The starting design is an antibody Fv modelled against pyridoxamine 5'-phosphate oxidase from Nocardioides. Its heavy chain lies across a helical stretch and the neighbouring strands, while its light chain rests on strands alongside.

Target: MSVVVDLADLPDRLAEYDRGYLLTSRDGLVKAVSVRAVPADGVLRVPTPGRGSVANVGAHPPVTLLFPPLANPGMTLLVDGTAVADGDDVVITPTGAVLHKPVS

Starting design: VH: QVQLVQSGAEVKKPGSSVKVSCKASGYTFNRHLIHWVRQAPGQGLEWMGIIYIRVDLAYYNQRFKGRVTITADESTSTAYMELSSLRSEDTAVYYCARGTWILGAIVYWGQGTLVTVSS VL: DIVMTQTPLSLSVTPGQPASISCRSSQSLFESKDRNHLHWYLQKPGQSPQLLIYKASNRASGVPDRFSGSGSGTDFTLKISRVEAEDVGVYYCMQSLQTPYTFGQGTKLEIK

The predicted pose of the binder on its target:
Amino acid sequence: MSVVVDLADLPDRLAEYDRGYLLTSRDGLVKAVSVRAVPADGVLRVPTPGRGSVANVGAHPPVTLLFPPLANPGMTLLVDGTAVADGDDVVITPTGAVLHKPVS
Amino acid sequence: QVQLVQSGAEVKKPGSSVKVSCKASGYTFNRHLIHWVRQAPGQGLEWMGIIYIRVDLAYYNQRFKGRVTITADESTSTAYMELSSLRSEDTAVYYCARGTWILGAIVYWGQGTLVTVSS
Amino acid sequence: DIVMTQTPLSLSVTPGQPASISCRSSQSLFESKDRNHLHWYLQKPGQSPQLLIYKASNRASGVPDRFSGSGSGTDFTLKISRVEAEDVGVYYCMQSLQTPYTFGQGTKLEIK
Repeated sequence: MSVVVDLADLPDRLAEYDRGYLLTSRDGLVKAVSVRAVPADGVLRVPTPGRGSVANVGAHPPVTLLFPPLANPGMTLLVDGTAVADGDDVVITPTGAVLHKPVS
Repeated sequence: QVQLVQSGAEVKKPGSSVKVSCKASGYTFNRHLIHWVRQAPGQGLEWMGIIYIRVDLAYYNQRFKGRVTITADESTSTAYMELSSLRSEDTAVYYCARGTWILGAIVYWGQGTLVTVSS
Repeated sequence: DIVMTQTPLSLSVTPGQPASISCRSSQSLFESKDRNHLHWYLQKPGQSPQLLIYKASNRASGVPDRFSGSGSGTDFTLKISRVEAEDVGVYYCMQSLQTPYTFGQGTKLEIK
């Protein structure tokens, strides 16, 4: 079950979460790394997710952030976007977000 | 009703430090970032750095690395910029500024703080 | 660092006449779709900068429709269809694609 999140509300929604995972891909393989994502002026900044994630973003800009709920019951926040590298950081422009009910 | 109110003008000697404050109101302080921008007399705008308050992470223009420290105090909703080893060319108006999520650009500016460095 | 170059650096305009300011970046500011991380600011005499145009072509709230922005990639233009006395000041372009964020040198607009 998924509930659409209005992107205008994303910073407030994201404040209900802590660390998440950055999911990047390259050549059909997915890499998941533990990250923080910080709302900025219209983007989400992911500080230093690692060279593999930065390289993946350079090859394939579509990414997803996944934030597990802090407590039970709770919803997982999934944020899709397009990413660019900025030095060792990844900067994500959100394109969609949903709340997903995790399996019990 | 977003407001950024900066500390008053300062006169400093070369080699000293200055710490400019920026008190924010009208919004949730740690949900937004703060930029610092300076402008020497008769010159253009120069971006100094940014702080992501919620995670206490600052990024600096490499030109100022080692002399600039940007911090924030969530309990007082106040951001700070400290510039050390002052030189006469650091004479400028210093601005704090905040963007908006929707526009993706800086919108709100403090009134500016004149720092004069003279012997 | 991305270098932002404005032309002209100064212009003097008769009230009611158009004005045009160019901004060129040393690297493309295009991200995806129509998004260019290029913004225009006006600093009126004695004031803090104020946002005019964000993301190359979008007017900020309260900005008159005589101001328009256009361009993509490395070349951007700010146009004022009919200059008024209150338009005097210095115009800056700014990029926010890549840190450090950078401004153009400024274009001073005066009324003659």

All structures here are predictions, and every effect on binding is a computed judgement of the interface, not a measurement. Antibody residues carry H: or L: for the heavy or light chain, target residues have no prefix, and numbering is sequential along each chain.

In CDR-H3, H:Trp101 nestles among Leu10, Pro11, Pro39, Val43, Leu44 and Pro94, and hydrogen-bonds to the Leu7 backbone. Around it, H:Arg31 forms a salt bridge with Asp12, and hydrogen bonds link H:His35 to Asp41, H:Tyr52 to Arg45 and H:Tyr59 to Asp89. The light chain reaches Asp86 and Thr93. This design is the first baseline, the running best against which each mutant is compared.

What does L:Glu31→Ile + L:His37→Arg do? It is predicted to strengthen binding. L:Glu31's hydrogen bond to Thr93 gives way to isoleucine packing against Thr82, and L:Arg37 hydrogen-bonds to the Asp41 backbone, where histidine had no lasting contact. Arginine's reach and isoleucine's nonpolar surface could each help. Both substitutions join the baseline.

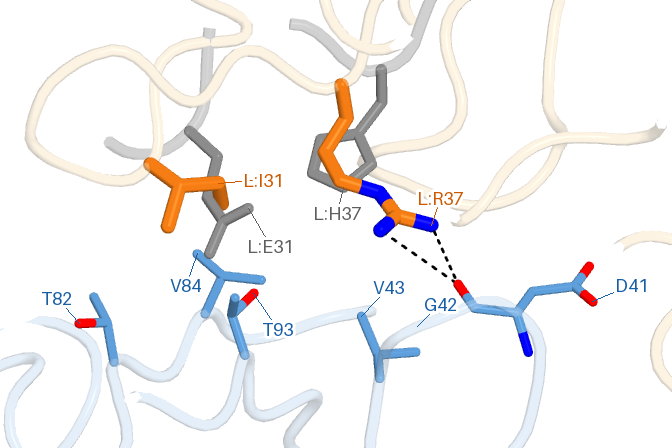
L:Glu31→Ile + L:His37→Arg near Asp41, Thr82 and Thr93, with old side chains gray, new ones orange and target residues blue. These views use one predicted model apiece and draw its polar contacts as dashes; the text follows the consensus of the predictions, so the two can differ.

How does H:Gly99→Tyr + L:Ile31→Trp fare? Predicted binding weakens sharply, and the mutant cannot be placed reliably on the target. In the baseline, H:Gly99 grazes Asp41 and L:Ile31 lies against Thr82, so either large ring may run out of room.

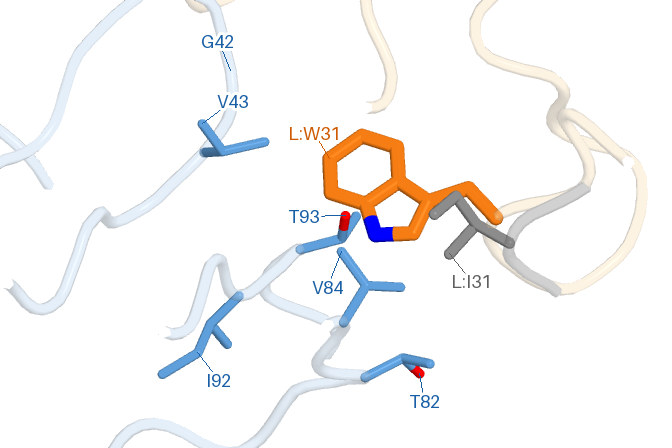
L:Ile31→Trp laid onto the baseline pose, beside Thr82, Val84 and Thr93.

What about H:Tyr52→Arg + H:Thr100→Ser? This pair is predicted to weaken binding greatly, leaving the pose uncertain. H:Tyr52 lies against Val38, Ala40 and Arg45, and arginine would replace its ring with a positive charge beside another. H:Thr100 only brushes Asp41 and Gly42, though its substitution may also count.

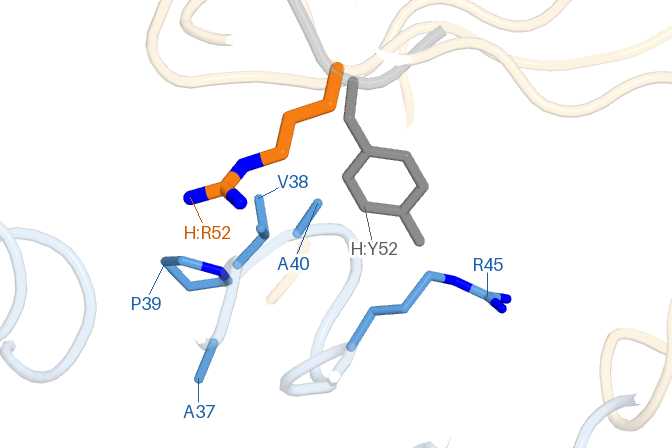
H:Tyr52→Arg overlaid on the baseline pose, with Val38, Ala40 and Arg45.

Where does H:Ile102→Asp + L:Leu97→Ala lead? To much weaker predicted binding. Aspartate hardly reaches Ala8, which isoleucine packed against, and alanine gives up the leucine's contact with Val84. H:Trp101 also loses touch with Ala8. Both spots seem to prefer a substantial nonpolar side chain.

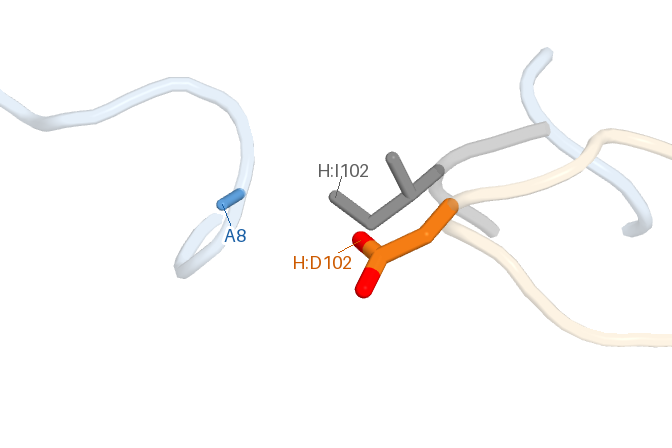
H:Ile102→Asp next to Ala8.

What happens with L:Ser32→Leu + L:Leu97→Tyr? Binding is predicted to weaken severely, and no dependable pose emerges. L:Ser32 skims Thr82 and L:Leu97 sits on Val84 in the baseline. Both substitutions add bulk, which may crowd these strands.

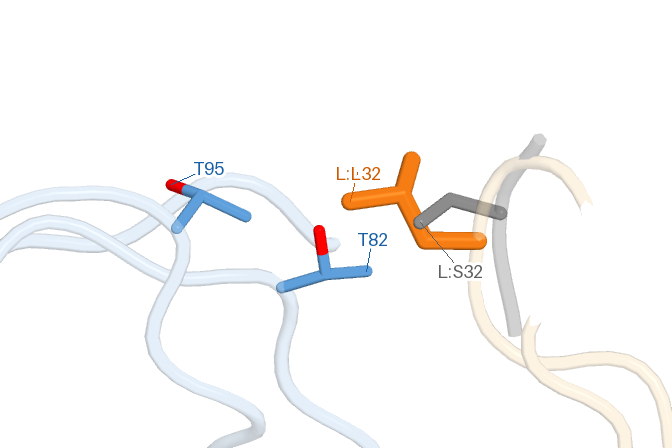
L:Ser32→Leu laid onto the baseline pose, near Thr82 and Thr95.

And H:Gly99→Ile + H:Trp101→Val? The prediction is far weaker binding, with no settled placement. Valine is probably too small for the tryptophan's nonpolar pocket, and its side chain cannot hydrogen-bond to Leu7. Isoleucine may also be cramped where glycine approaches Asp41.

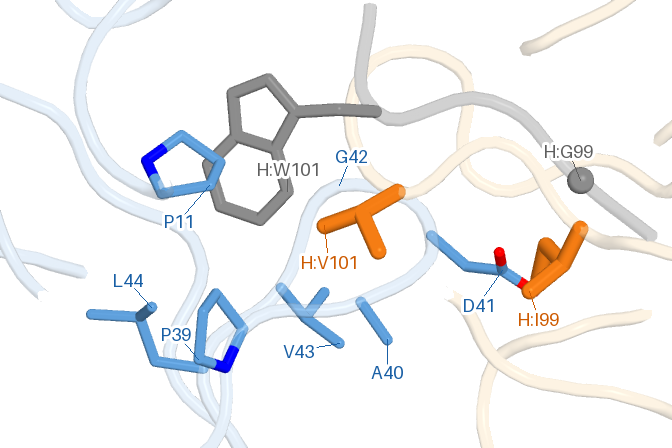
H:Gly99→Ile + H:Trp101→Val on the baseline pose, among Pro11, Pro39, Asp41 and Leu44.

What comes of H:Tyr52→Trp + L:Leu97→Tyr? It is predicted to weaken binding by a wide margin. With the pose unresolved, the cause is a guess: tryptophan may not reproduce tyrosine's fit and hydrogen bond at Arg45, or the new tyrosine may be too large against Val84.

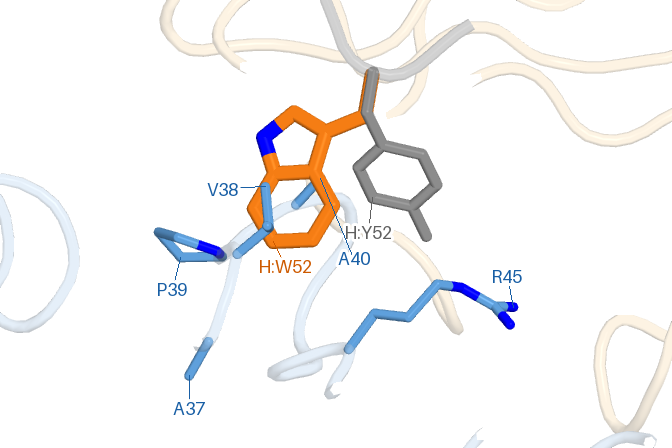
H:Tyr52→Trp superimposed on the baseline pose, beside Val38, Ala40 and Arg45.

How about H:Gly104→Arg + L:Gln98→Arg? Computed binding weakens steeply, and the complex has no trustworthy arrangement. H:Gly104 lightly touches Asp41 and Gly42, as L:Gln98 does Ala85 and Asp86. Those aspartates might attract arginine, but there may be no space for it, particularly in place of glycine.

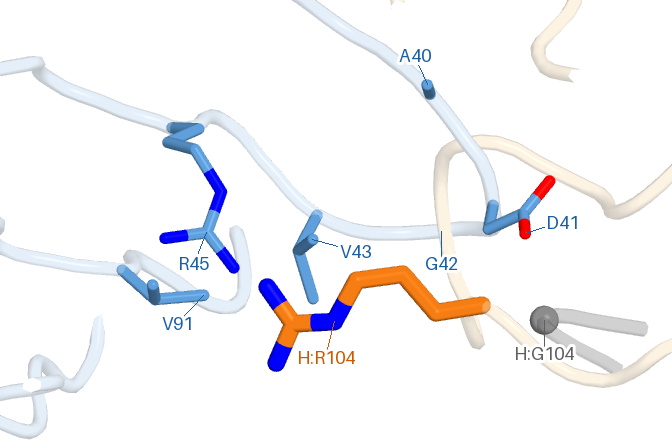
H:Gly104→Arg laid onto the baseline pose, near Asp41, Gly42 and Arg45.

Does H:Trp101→His + L:Gln98→Asn change things? Yes, it is predicted to weaken binding heavily, with the docking left in doubt. Histidine retains a ring and a hydrogen-bond donor but would fill much less of the pocket. Asparagine shortens a side chain that only just reaches Asp86.

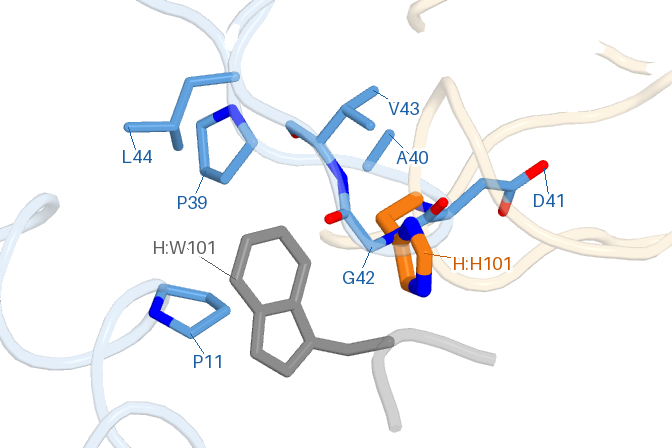
H:Trp101→His on the baseline pose, with Pro11, Pro39, Val43 and Leu44.

What is the effect of H:Thr100→Lys + H:Gly104→Tyr? Binding is expected to be much weaker, and no reliable pose is found. Both original residues skirt the loop at Asp41 and Gly42, an approach that may be too close for long or bulky replacements.

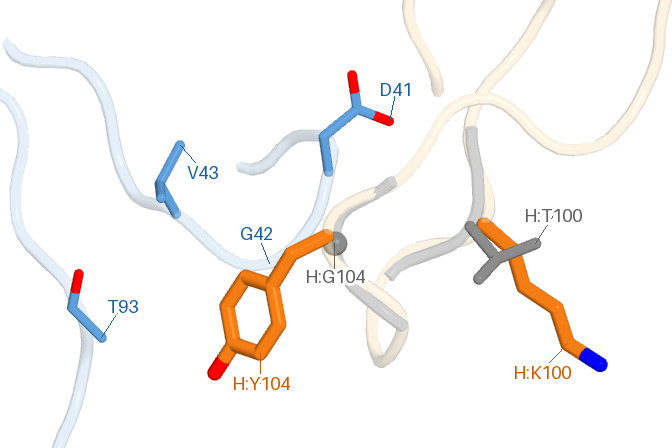
H:Thr100→Lys + H:Gly104→Tyr beside Asp41, Gly42 and Val43.

How does H:Tyr52→Lys + L:Gln98→Pro compare? Its predicted binding is far weaker and its placement unclear. Lysine would lose the ring's packing and put a like charge near Arg45, while proline could distort CDR-L3 near Asp86. Arginine, tryptophan and lysine have all fared poorly in place of H:Tyr52, though always with another substitution.

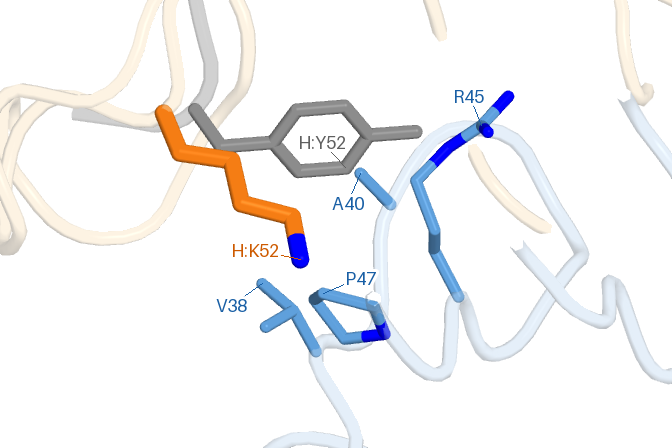
H:Tyr52→Lys overlaid on the baseline pose, near Val38, Arg45 and Pro47.

What follows from H:Arg31→Val + H:Trp101→Gln? A large weakening is predicted, without a convincing pose. Valine cannot form the salt bridge to Asp12, and polar, flexible glutamine seems a poor match for the prolines and leucines around the tryptophan.

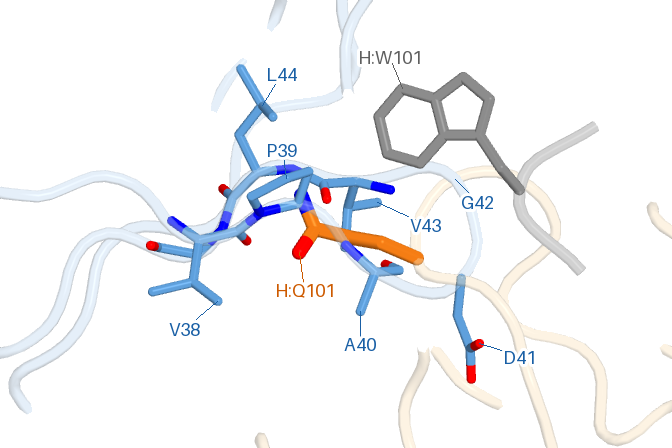
H:Trp101→Gln on the baseline pose, among Pro39, Val43 and Leu44.

And H:Arg31→Met + L:Thr99→His? These are predicted to weaken binding markedly, leaving the antibody's position uncertain. Methionine is long but has no charge to offer Asp12. Histidine may disturb the hydrogen bonds that L:Thr99 makes to Asp86 through its side chain and backbone.

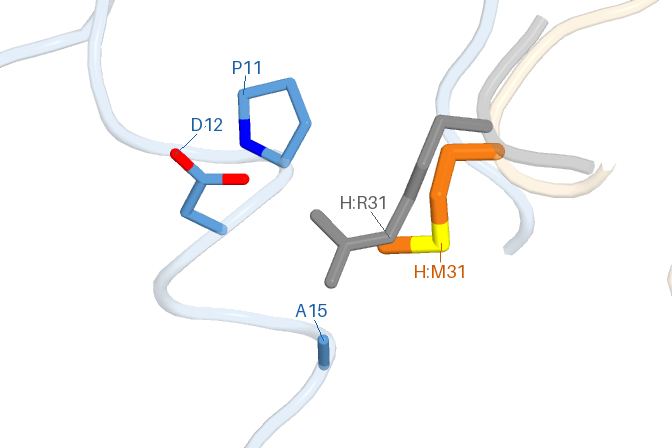
H:Arg31→Met laid onto the baseline pose, with Pro11, Asp12 and Ala15.

What does H:Arg31→Lys + L:Ile31→Leu bring? Predicted binding is again far weaker, with no firm pose. Lysine could in principle still pair with Asp12, and leucine could still meet Thr82, so the contacts do not explain a loss this large. Exact side-chain shape may matter at either site.

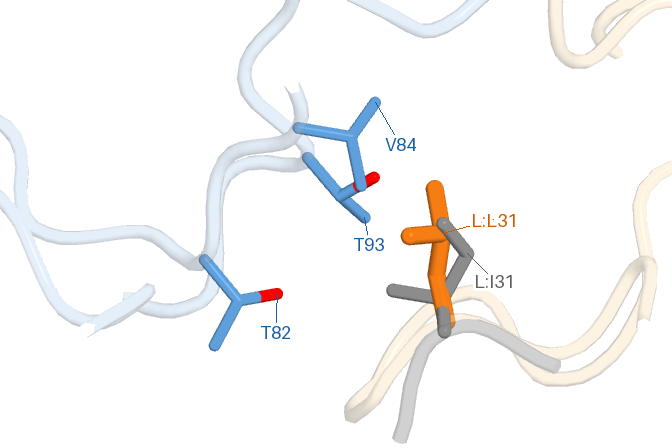
L:Ile31→Leu beside Thr82, Val84 and Thr93.

Where does H:Gly104→Ala + L:Arg35→Asn land? Predicted binding is essentially unchanged, so the baseline stays. Alanine grazes Asp41 and Gly42 as glycine did, suggesting that a methyl group fits where arginine and tyrosine may not. Asparagine keeps only a trace of L:Arg35's packing against Thr93, and L:Thr99 no longer packs against Asp86.

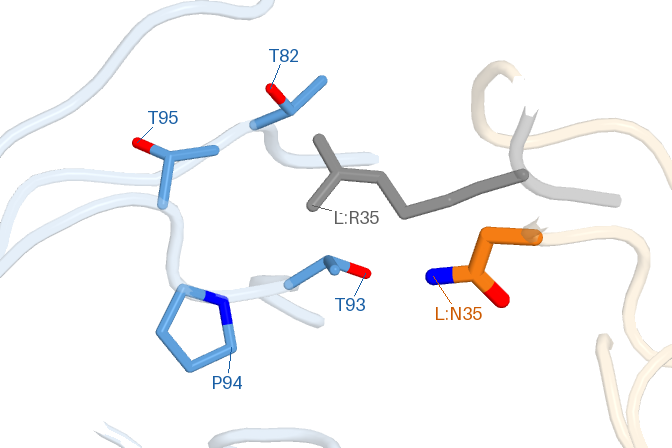
L:Arg35→Asn near Thr82, Thr93 and Thr95.

What about L:Phe30→Leu + L:Arg35→Asn? This mutant is predicted to strengthen binding greatly and becomes the baseline. Neither L:Phe30 nor its replacement holds a steady target contact, and L:Asn35 again only brushes Thr93. The gains lie elsewhere: L:Ile31 meets Val84, L:Ser32 meets Thr93 and H:Arg31 meets Ala15. Meanwhile, H:Trp101 loses its packing with Ala40, and L:Thr99 its packing with Asp86.

CDR-L1 may be settling differently. The previous mutant shares the asparagine, which hints at a role for L:Leu30, but neither substitution is tested alone.

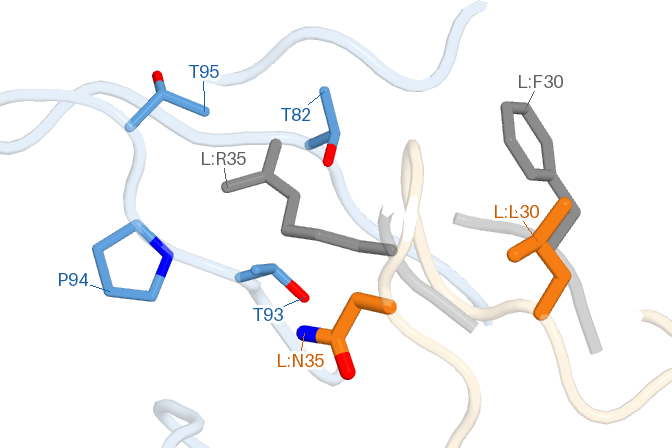
L:Phe30→Leu + L:Arg35→Asn, with Thr82, Thr93 and Pro94.

How does H:Leu33→Gly + L:Thr99→Ile turn out? It is predicted to strengthen binding, and both substitutions are kept. Glycine surrenders the leucine's contacts with Ala40 and Asp41. L:Ile99 loses threonine's side-chain hydrogen bond to Asp86 but keeps the backbone one and adds packing against Arg45. That packing may outweigh the losses, or glycine may let the heavy chain settle more comfortably.

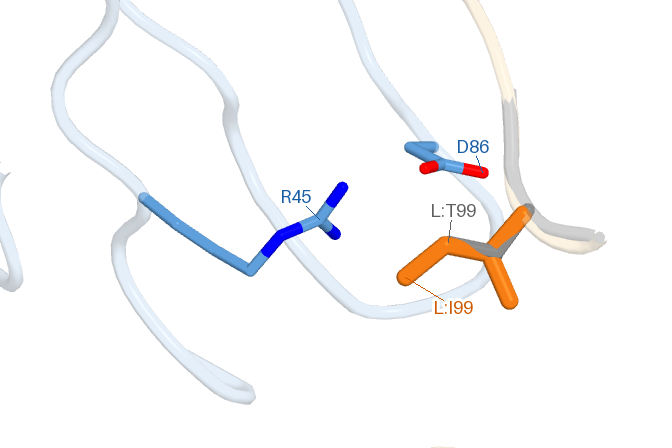
L:Thr99→Ile beside Arg45 and Asp86.

The best design of the series combines L:Glu31→Ile + L:His37→Arg + L:Phe30→Leu + L:Arg35→Asn + H:Leu33→Gly + L:Thr99→Ile. Its interface is modelled with confidence, and its predicted binding is far stronger than the start's.

Final design: VH: QVQLVQSGAEVKKPGSSVKVSCKASGYTFNRHGIHWVRQAPGQGLEWMGIIYIRVDLAYYNQRFKGRVTITADESTSTAYMELSSLRSEDTAVYYCARGTWILGAIVYWGQGTLVTVSS VL: DIVMTQTPLSLSVTPGQPASISCRSSQSLLISKDNNRLHWYLQKPGQSPQLLIYKASNRASGVPDRFSGSGSGTDFTLKISRVEAEDVGVYYCMQSLQIPYTFGQGTKLEIK

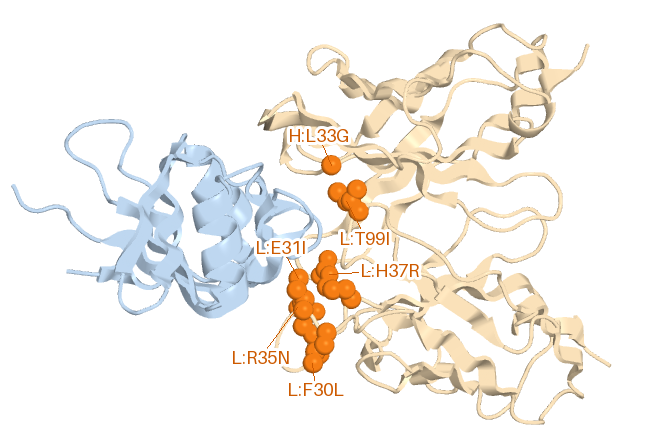
The whole final complex, with the target pale blue, the antibody pale orange and side chains that differ from the start as orange spheres.

So what does this target want? Every mutant pairs two substitutions, so lessons about single positions are inferences. On the heavy chain, the predictions favor H:Trp101 filling the nonpolar pocket, H:Tyr52 against Val38 and Arg45, H:Arg31 paired with Asp12, and hydrophobic H:Ile102 on Ala8. Hydrogen bonds from H:His35 and H:Tyr59 persist in the best design, though neither position is varied.

On the light chain, the predictions favor medium-sized aliphatic residues facing the strands, as in L:Ile31, L:Leu97 and L:Ile99, with L:Arg37 reaching the Asp41 backbone. They also favor L:Leu30 together with L:Asn35, although these scarcely meet the target. They argue against shrinking the tryptophan, replacing H:Tyr52 or H:Arg31 even with similar residues, putting large rings in place of L:Ile31 or L:Leu97, and adding much bulk at H:Gly99 or H:Gly104, where CDR-H3 passes close to the target's Asp41 loop.